The surface to be covered is a shallow patch made mostly of helix faces, greasy in the middle, with a short loop at one edge and polar and positively charged side chains around it. It belongs to the target, a Toprim domain-containing protein from Pseudidiomarina. The binder is a small helical protein of 92 residues. Every effect on binding described here comes from a structure prediction model, as do the structures themselves; none was measured in a laboratory.

Target sequence: MTDQAASLRAWAAKQERPNEIQDTVPATNADAAKRTVMVLDNTPAGSVKATENYTNVFTRWADQGRKWVGSPAQWQFVQVGPNHPELTDIAQQCRYWAIWIDNDLDGFKRAYTCLKALAATGQVKQVLALHEPIRSRRGLLSNLQQVAQNYFDLQLLVFSD

Starting binder sequence: LARLRRRLRRRFRRRIERIRERHGAEDSDELVALQQQLFRFVFYYFEARLEESGLSEEEAEERLRETSDSYEDFLARMLEEELEERERRRRR

This is the structural model for those sequences.
Amino acid sequence: MTDQAASLRAWAAKQERPNEIQDTVPATNADAAKRTVMVLDNTPAGSVKATENYTNVFTRWADQGRKWVGSPAQWQFVQVGPNHPELTDIAQQCRYWAIWIDNDLDGFKRAYTCLKALAATGQVKQVLALHEPIRSRRGLLSNLQQVAQNYFDLQLLVFSD
Amino acid sequence: LARLRRRLRRRFRRRIERIRERHGAEDSDELVALQQQLFRFVFYYFEARLEESGLSEEEAEERLRETSDSYEDFLARMLEEELEERERRRRR
Repeated sequence: MTDQAASLRAWAAKQERPNEIQDTVPATNADAAKRTVMVLDNTPAGSVKATENYTNVFTRWADQGRKWVGSPAQWQFVQVGPNHPELTDIAQQCRYWAIWIDNDLDGFKRAYTCLKALAATGQVKQVLALHEPIRSRRGLLSNLQQVAQNYFDLQLLVFSD
Repeated sequence: LARLRRRLRRRFRRRIERIRERHGAEDSDELVALQQQLFRFVFYYFEARLEESGLSEEEAEERLRETSDSYEDFLARMLEEELEERERRRRR
């Protein structure tokens, strides 16, 4: 499996067999069955704005026609720090993982810290890269992919905008 | 800036080679090669970000030197820690 599109379909499909449950319309809490993405984010301020950033990335991908995203409303994001004391326990229970990648001078170091923490859990093999659209990201993202693979045996999944 | 870049890359190359030798890693070790690639790329990444900042050439050069020193240390520690961990795994 060398096709990133197939890897992303597998990543998005981890949660369940899709057609075991009858569709319910309208169901007020049917939206509570959202797919949860745990986001490692080592930026200094974990805030409501951080969650907006993650949502904006998925919205952009949906607008670009990436079918695996479906509706952005079916996803929810939970920010977690790489130093969270129960990170391994969370990784045993949660299937969708991402890291937030900043484009500032410390972005590489922060992303590396997040990748190392996920690798240390032993529970995560595929990680989605979340980032703003930035001019300089092409070299940063590809080098982070190589670090993830060569240092940690993790697949970092990256999209261009 | 070309002369500074060349000097910093040579210094880093020597540092990574010493780490490789100390830990008995082969010349063709993939992590060693990756570290050399990372330094070149992160260095150029910083140059691009500094050009966007509007700093004078003197200010940009000083900032680049400082940031490069920090990343040299970071990348060297990355490699050292992993090579040490490989050694510990082999001893078990």

On the target, Leu105, Phe108, Lys109 and Tyr112 lie along one helix, and Gly139, Leu140, Asn143, Val147, Asn150 and Tyr151 line others. Asn103 and Asp104 form the loop edge. The binder meets them with helices 2 and 3. From helix 2, Leu31, Leu34, Leu38 and Phe41 supply greasy contacts, while Gln35, Gln37, Tyr45 and Arg49 add hydrogen bonds. From helix 3, Tyr71, Phe74 and Met78 pack against the target. Each variant below is built on the current lead, which at first is this starting binder.

## Position 74

How should the Phe74Asp variant be ranked against the current lead in binding the target?

Prediction: far below it, so the starting binder stays the lead. Phe74, on the binder's helix 3, packs on the target's Phe108, Lys109 and Tyr112. Asp74 keeps only Lys109, now through a salt bridge, and sits near the target's Asp106, a like charge. The whole pose shifts as well. The likely reason is that one salt bridge does not repay the loss of a large aromatic surface.

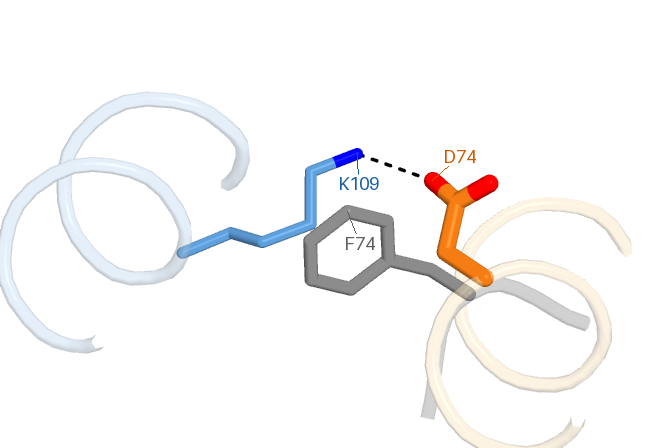
Phe74Asp beside the target's Lys109, with the old side chain in gray, the new one in orange and the target's residues in blue. Throughout, dashed lines are the polar contacts of just the one model drawn; only those that persist from model to model count as bonds in the text.

## Position 52

Is this binder improved by Glu52Phe?

Prediction: it appears not; binding worsens greatly, and the lead is unchanged. Glu52, on helix 2, forms a salt bridge with the target's Arg135. Phenylalanine has no charge to offer that arginine, which may explain the drop. The model finds no dependable placement for this variant, so its new contacts cannot be read.

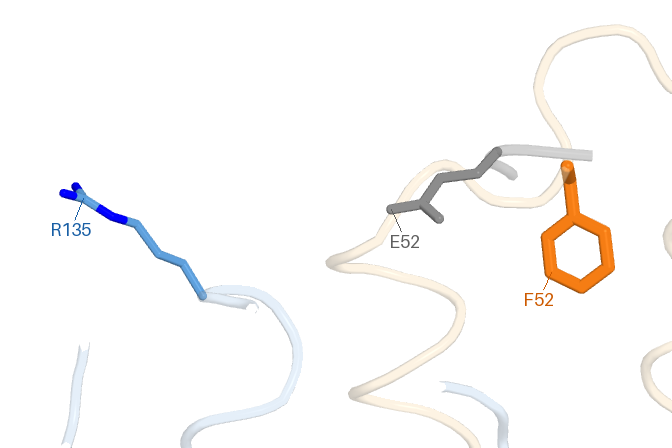
Glu52Phe near the target's Arg135.

## Positions 41, 46 and 71

Does binding to the target get worse or better with the Phe41Leu + Phe46Val + Tyr71Glu variant?

Prediction: much worse, most likely; the lead holds. In the lead, Phe41 packs on the target's Gly139, Leu140 and Asn143, and Phe46 on Leu105. Tyr71 packs on Phe108 and Lys109 and hydrogen-bonds to the backbone of Leu105. All three changes remove aromatic surface, a plausible cause of the loss. With the three made together and the pose uncertain, none can be singled out.

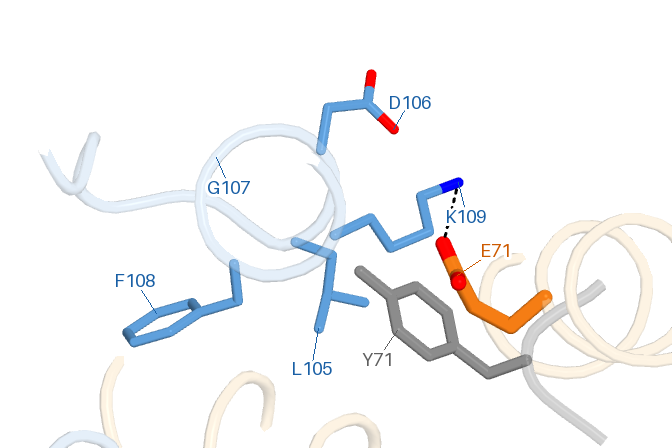
Tyr71Glu, with the target's Leu105, Asp106, Gly107, Phe108 and Lys109.

## Positions 49, 71 and 81

What do Arg49Met + Tyr71Pro + Glu81Asp do to the way the binder recognises the target?

Prediction: recognition suffers badly, and the lead is kept. Arg49 reaches the backbone of the target's Asn103 with a hydrogen bond and packs on Asn103 and Leu105. Tyr71 contacts Leu105, Phe108 and Lys109, and Glu81 pairs with Lys116. Proline is a poor fit within a helix, so Tyr71Pro may disturb helix 3 itself. That remains an inference: the modelled pose is unreliable and the three changes are not separated.

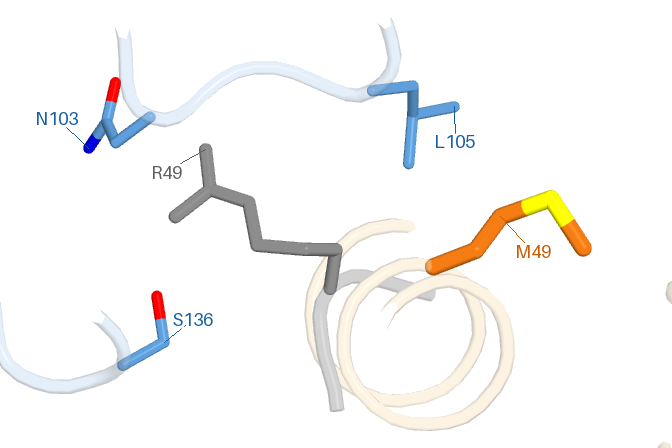
Arg49Met, with the target's Asn103, Leu105 and Ser136.

## Position 52, with leucine

Does Glu52Leu hurt the binder's binding?

Prediction: yes, severely, so Glu52 remains in the lead. Once more the residue at stake is the partner of the target's Arg135. Leucine is smaller than phenylalanine but equally uncharged, and both variants fall far behind. That fits a need for negative charge here, though this pose too is unsettled.

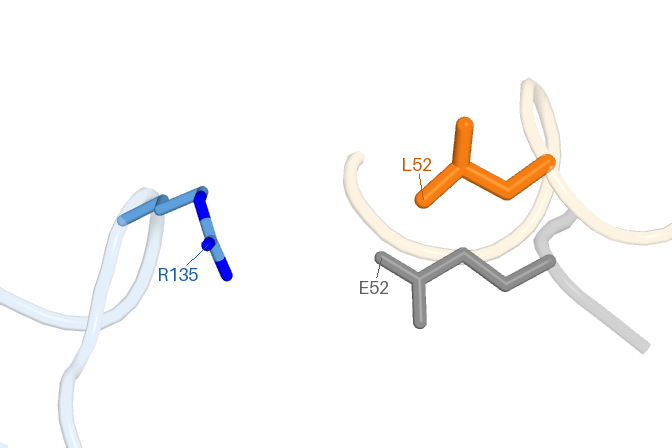
Glu52Leu near the target's Arg135.

## Position 44

Where does the Tyr44His variant rank against the current lead in binding the target?

Prediction: above it, and this variant becomes the current lead. Position 44 is on helix 2, yet neither tyrosine nor histidine holds a lasting contact with the target. The differences lie nearby: Tyr45 and Tyr71 now pack on the target's Leu105, while Phe46 loses that contact and Arg49 lets go of Asn103. These exchanges do not clearly explain the gain.

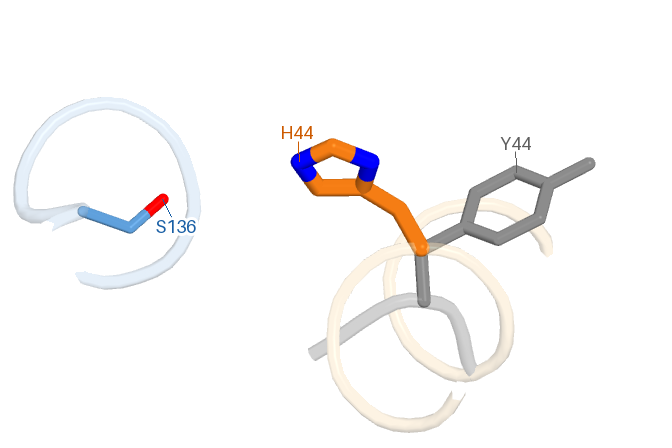
Tyr44His, with the target's Ser136.

## Position 31

Is the new lead improved by Leu31Ile?

Prediction: it appears not; binding worsens, and Leu31 stays. Leucine and isoleucine here both pack on the target's Asn150 and Tyr151, at the end of the patch met by the start of helix 2. Elsewhere, Gln35 no longer packs on Tyr151 and Tyr45 no longer packs on Asp104, although Phe46 and Arg49 regain contacts at Leu105 and Asn103. Isoleucine is just as greasy but branches differently, so shape may matter; the contacts alone do not settle it.

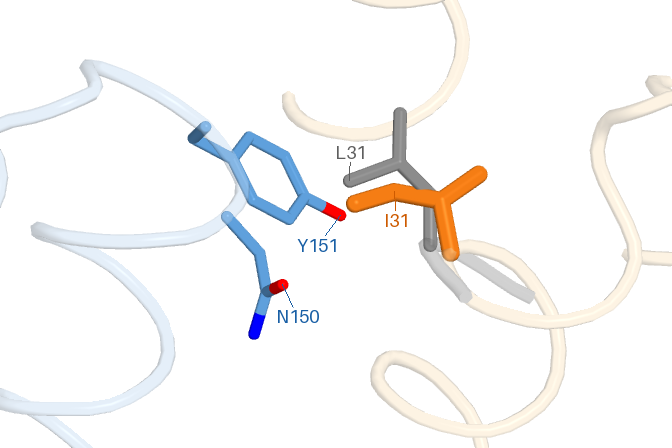
Leu31Ile against the target's Asn150 and Tyr151.

## Positions 35, 37 and 63

With Gln35Ala + Gln37Ala + Arg63Leu, does binding get better or worse?

Prediction: much worse, most likely, and the lead carries on unchanged. Gln35 hydrogen-bonds to the target's Tyr151 and packs on it; Ala35 only grazes that ring. Gln37 hydrogen-bonds to Asn143, and Ala37 has no lasting contact. Residue 63 touches nothing steadily before or after. Alanine cannot make these side-chain hydrogen bonds, which probably contributes, but the trio leaves each share unknown.

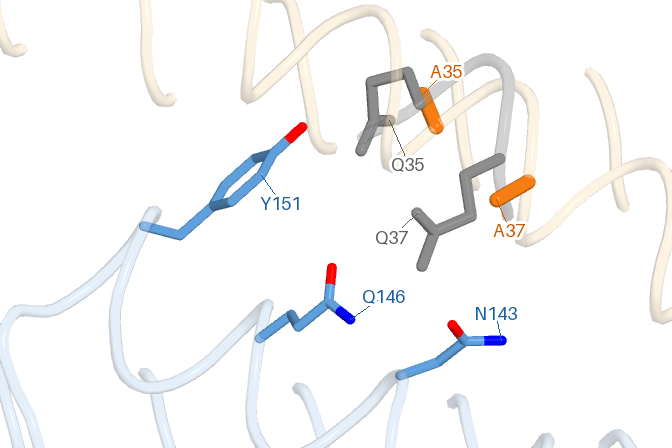
Gln35Ala and Gln37Ala, with the target's Asn143, Gln146 and Tyr151.

## Positions 34, 44 and 45

What is the effect of Leu34Ser + His44Asn + Tyr45His on recognition of the target?

Prediction: recognition suffers heavily; the lead is not replaced. Leu34 packs on the target's Gln146, Val147 and Tyr151, whereas Ser34 offers just a hydrogen bond to Asn150. Residue 44 still has no steady contact. His45 keeps the neighbourhood of Asn103, Asp104 and Leu105 and adds a hydrogen bond to Arg137, but loses the one to Asn103's backbone. The loss of greasy surface at 34 is a reasonable suspect, not a proven one.

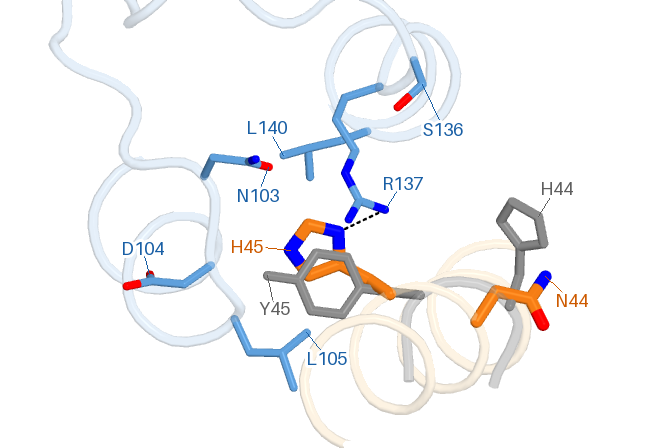
Tyr45His and His44Asn, with the target's Asn103, Asp104, Leu105, Ser136, Arg137 and Leu140.

## Positions 31, 52 and 74

Does Leu31Gln + Glu52Leu + Phe74Gln hurt the binder's binding?

Prediction: yes, by a wide margin, so the lead stands. Before the changes, Leu31 packs on the target's Asn150 and Tyr151, Glu52 pairs with Arg135, and Phe74 packs on Phe108, Lys109 and Tyr112. The variant swaps two greasy side chains for polar ones and a charged one for a greasy one, a poor match for those neighbours. No trustworthy pose emerges, and the blame cannot be divided.

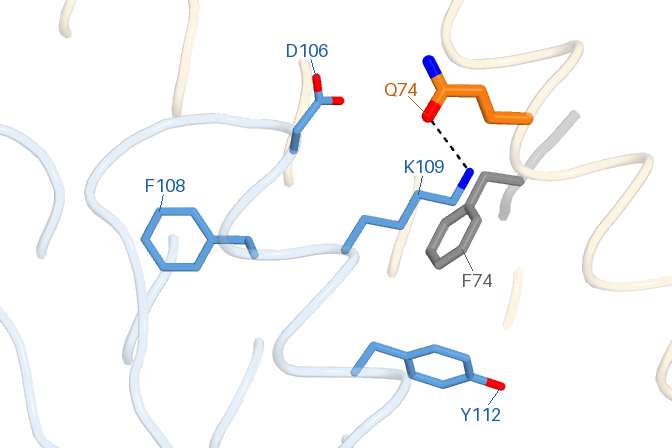
Phe74Gln, with the target's Asp106, Phe108, Lys109 and Tyr112.

## Position 37

How does the Gln37Ala variant, alone this time, rank against the current lead?

Prediction: far below it; Gln37 is retained. The hydrogen bond from Gln37 to the target's Asn143 disappears, and Ala37 has no steady contact in its place. Gln35 also stops packing on Tyr151. As a single change, this one can be read directly: the polar side chain at 37 seems to matter, probably for that hydrogen bond.

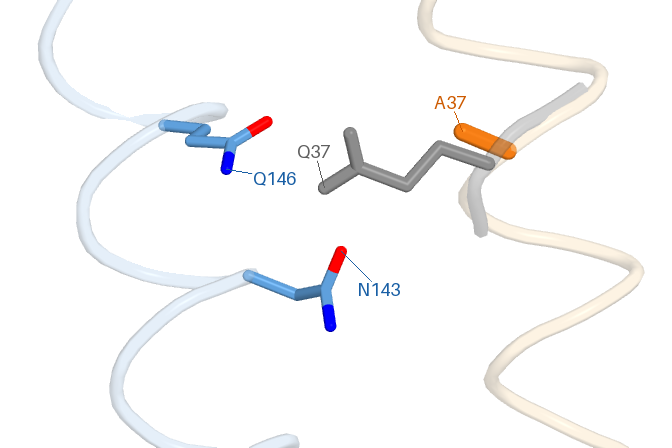
Gln37Ala, with the target's Asn143 and Gln146.

## Position 74, on the newer lead

Is the lead carrying His44 improved by Phe74Asp?

Prediction: it appears not; binding is again far worse, and the lead is unaltered. Phe74 still packs on the target's Phe108, Lys109 and Tyr112. This time the model cannot place the aspartate variant with confidence, so no replacement contact can be claimed. The likely explanation is still the loss of aromatic surface.

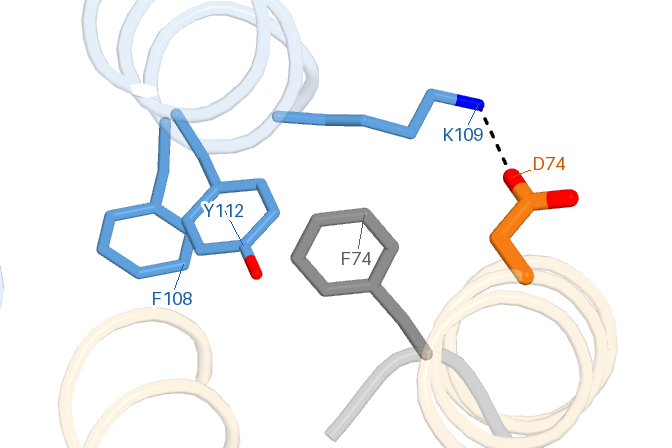
Phe74Asp, with the target's Phe108, Lys109 and Tyr112.

## Positions 30, 41 and 81

Does binding get worse or better with the Glu30Lys + Phe41Leu + Glu81Lys variant?

Prediction: better, most likely, and all three changes pass into the current lead. Leu41 packs on the target's Leu140 and Asn143 but gives up Gly139. Lys30, like Glu30, only brushes Asn150. Lys81 replaces a salt bridge to Lys116 with a like charge near it, which looks unfavourable by itself. Leu75 and Met78 gain packing on Phe108, a possible source of the benefit, though no single change can claim it yet.

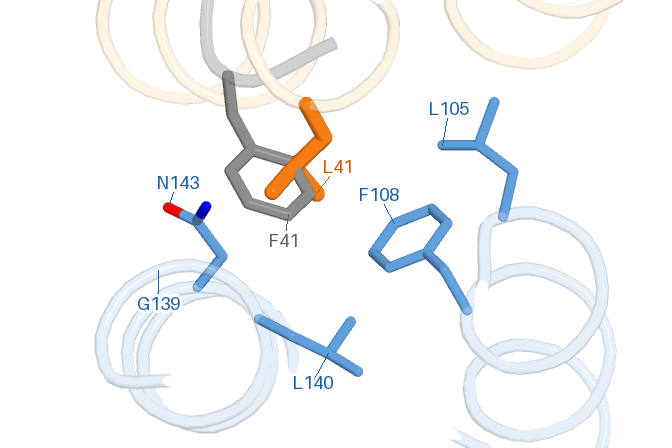
Phe41Leu, with the target's Leu105, Phe108, Gly139, Leu140 and Asn143.

## Positions 37, 45 and 67

What happens to recognition with Gln37Ala + Tyr45Gln + Thr67Ile?

Prediction: recognition suffers greatly, and the lead remains. Ala37 loses the hydrogen bond to the target's Asn143. Tyr45, which hydrogen-bonds to Asn103 and packs on Asn103, Asp104 and Leu105, gives way to a glutamine that merely skims Ser136 and Leu140. Ile67 does gain packing on Leu105. That extra greasy contact evidently does not make up for the rest, but the trio hides each share.

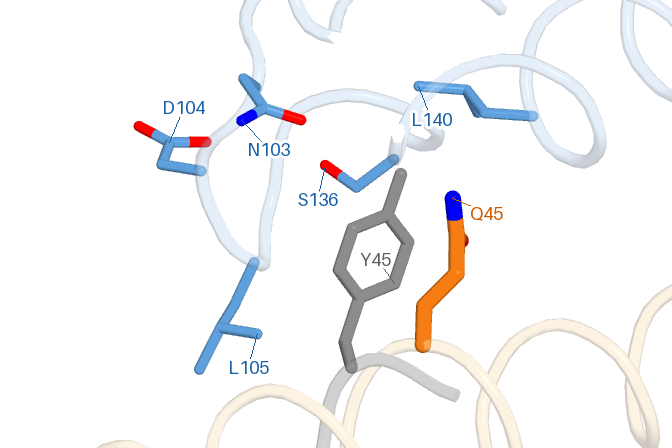
Tyr45Gln, with the target's Asn103, Asp104, Leu105, Ser136 and Leu140.

## Position 45

Does Tyr45Gln by itself hurt the binder's binding?

Prediction: yes, it hurts binding, and Tyr45 stays in the lead. The hydrogen bond to the target's Asn103 goes, and Gln45 has only faint contact with Asn103 and Leu105. Glutamine is polar but lacks the aromatic ring, so lost packing is a likely cause.

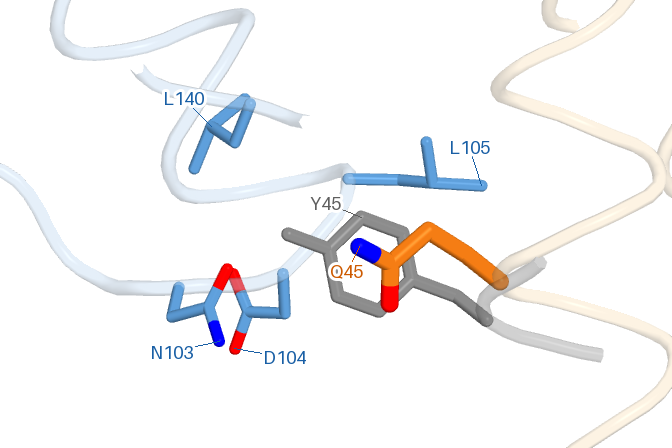
Tyr45Gln as a single change, with the target's Asn103, Asp104, Leu105 and Leu140.

## Position 41

How should the Leu41Phe variant be ranked against the current lead?

Prediction: below it, so Leu41 is kept. Phe41 packs on the target's Leu105, Gly139 and Leu140 but loses Asn143. Tyr45 also stops packing on Asn103, and Leu75 on Phe108. The bulkier ring may crowd its neighbours. This single reversal supports Leu41 as a helpful part of the earlier three-change variant.

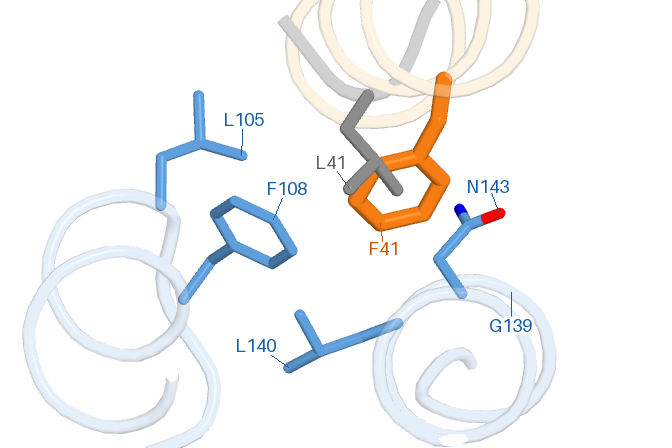
Leu41Phe, with the target's Leu105, Phe108, Gly139, Leu140 and Asn143.

## What this target wants

The best design overall is the last lead, carrying Glu30Lys, Phe41Leu, Tyr44His and Glu81Lys. It is predicted to bind far better than the starting binder.

Final binder sequence: LARLRRRLRRRFRRRIERIRERHGAEDSDKLVALQQQLFRLVFHYFEARLEESGLSEEEAEERLRETSDSYEDFLARMLEKELEERERRRRR

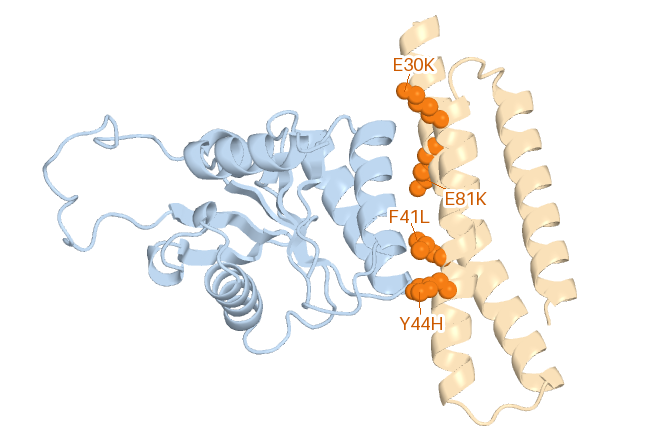
The whole final complex, target in pale blue and binder in pale orange, with the side chains that differ from the start as orange spheres.

The predictions favor a greasy helix face with well-placed polar contacts. At 74, keep a large aromatic for the target's Phe108, Lys109 and Tyr112; aspartate fails there twice. At 45, keep tyrosine, which combines packing at the loop edge with a hydrogen bond to Asn103. At 41, leucine is favored over phenylalanine in the final setting, so more bulk is not always better.

At 37, keep glutamine for Asn143. At 52, keep glutamate: both greasy replacements are predicted to do great harm, although the final model shows no steady contact from it to Arg135. At 31, leucine is favored over isoleucine.

Other lessons are less certain. Leu34, Gln35 and Tyr71 have sensible contacts, but their replacements are tried only in company. His44 helps without a clear contact to explain it, and the separate effects of Lys30 and Lys81 are unknown. Above all, the predictions advise against putting charge into the greasy centre, or trading a hydrogen-bonding side chain for alanine at 37.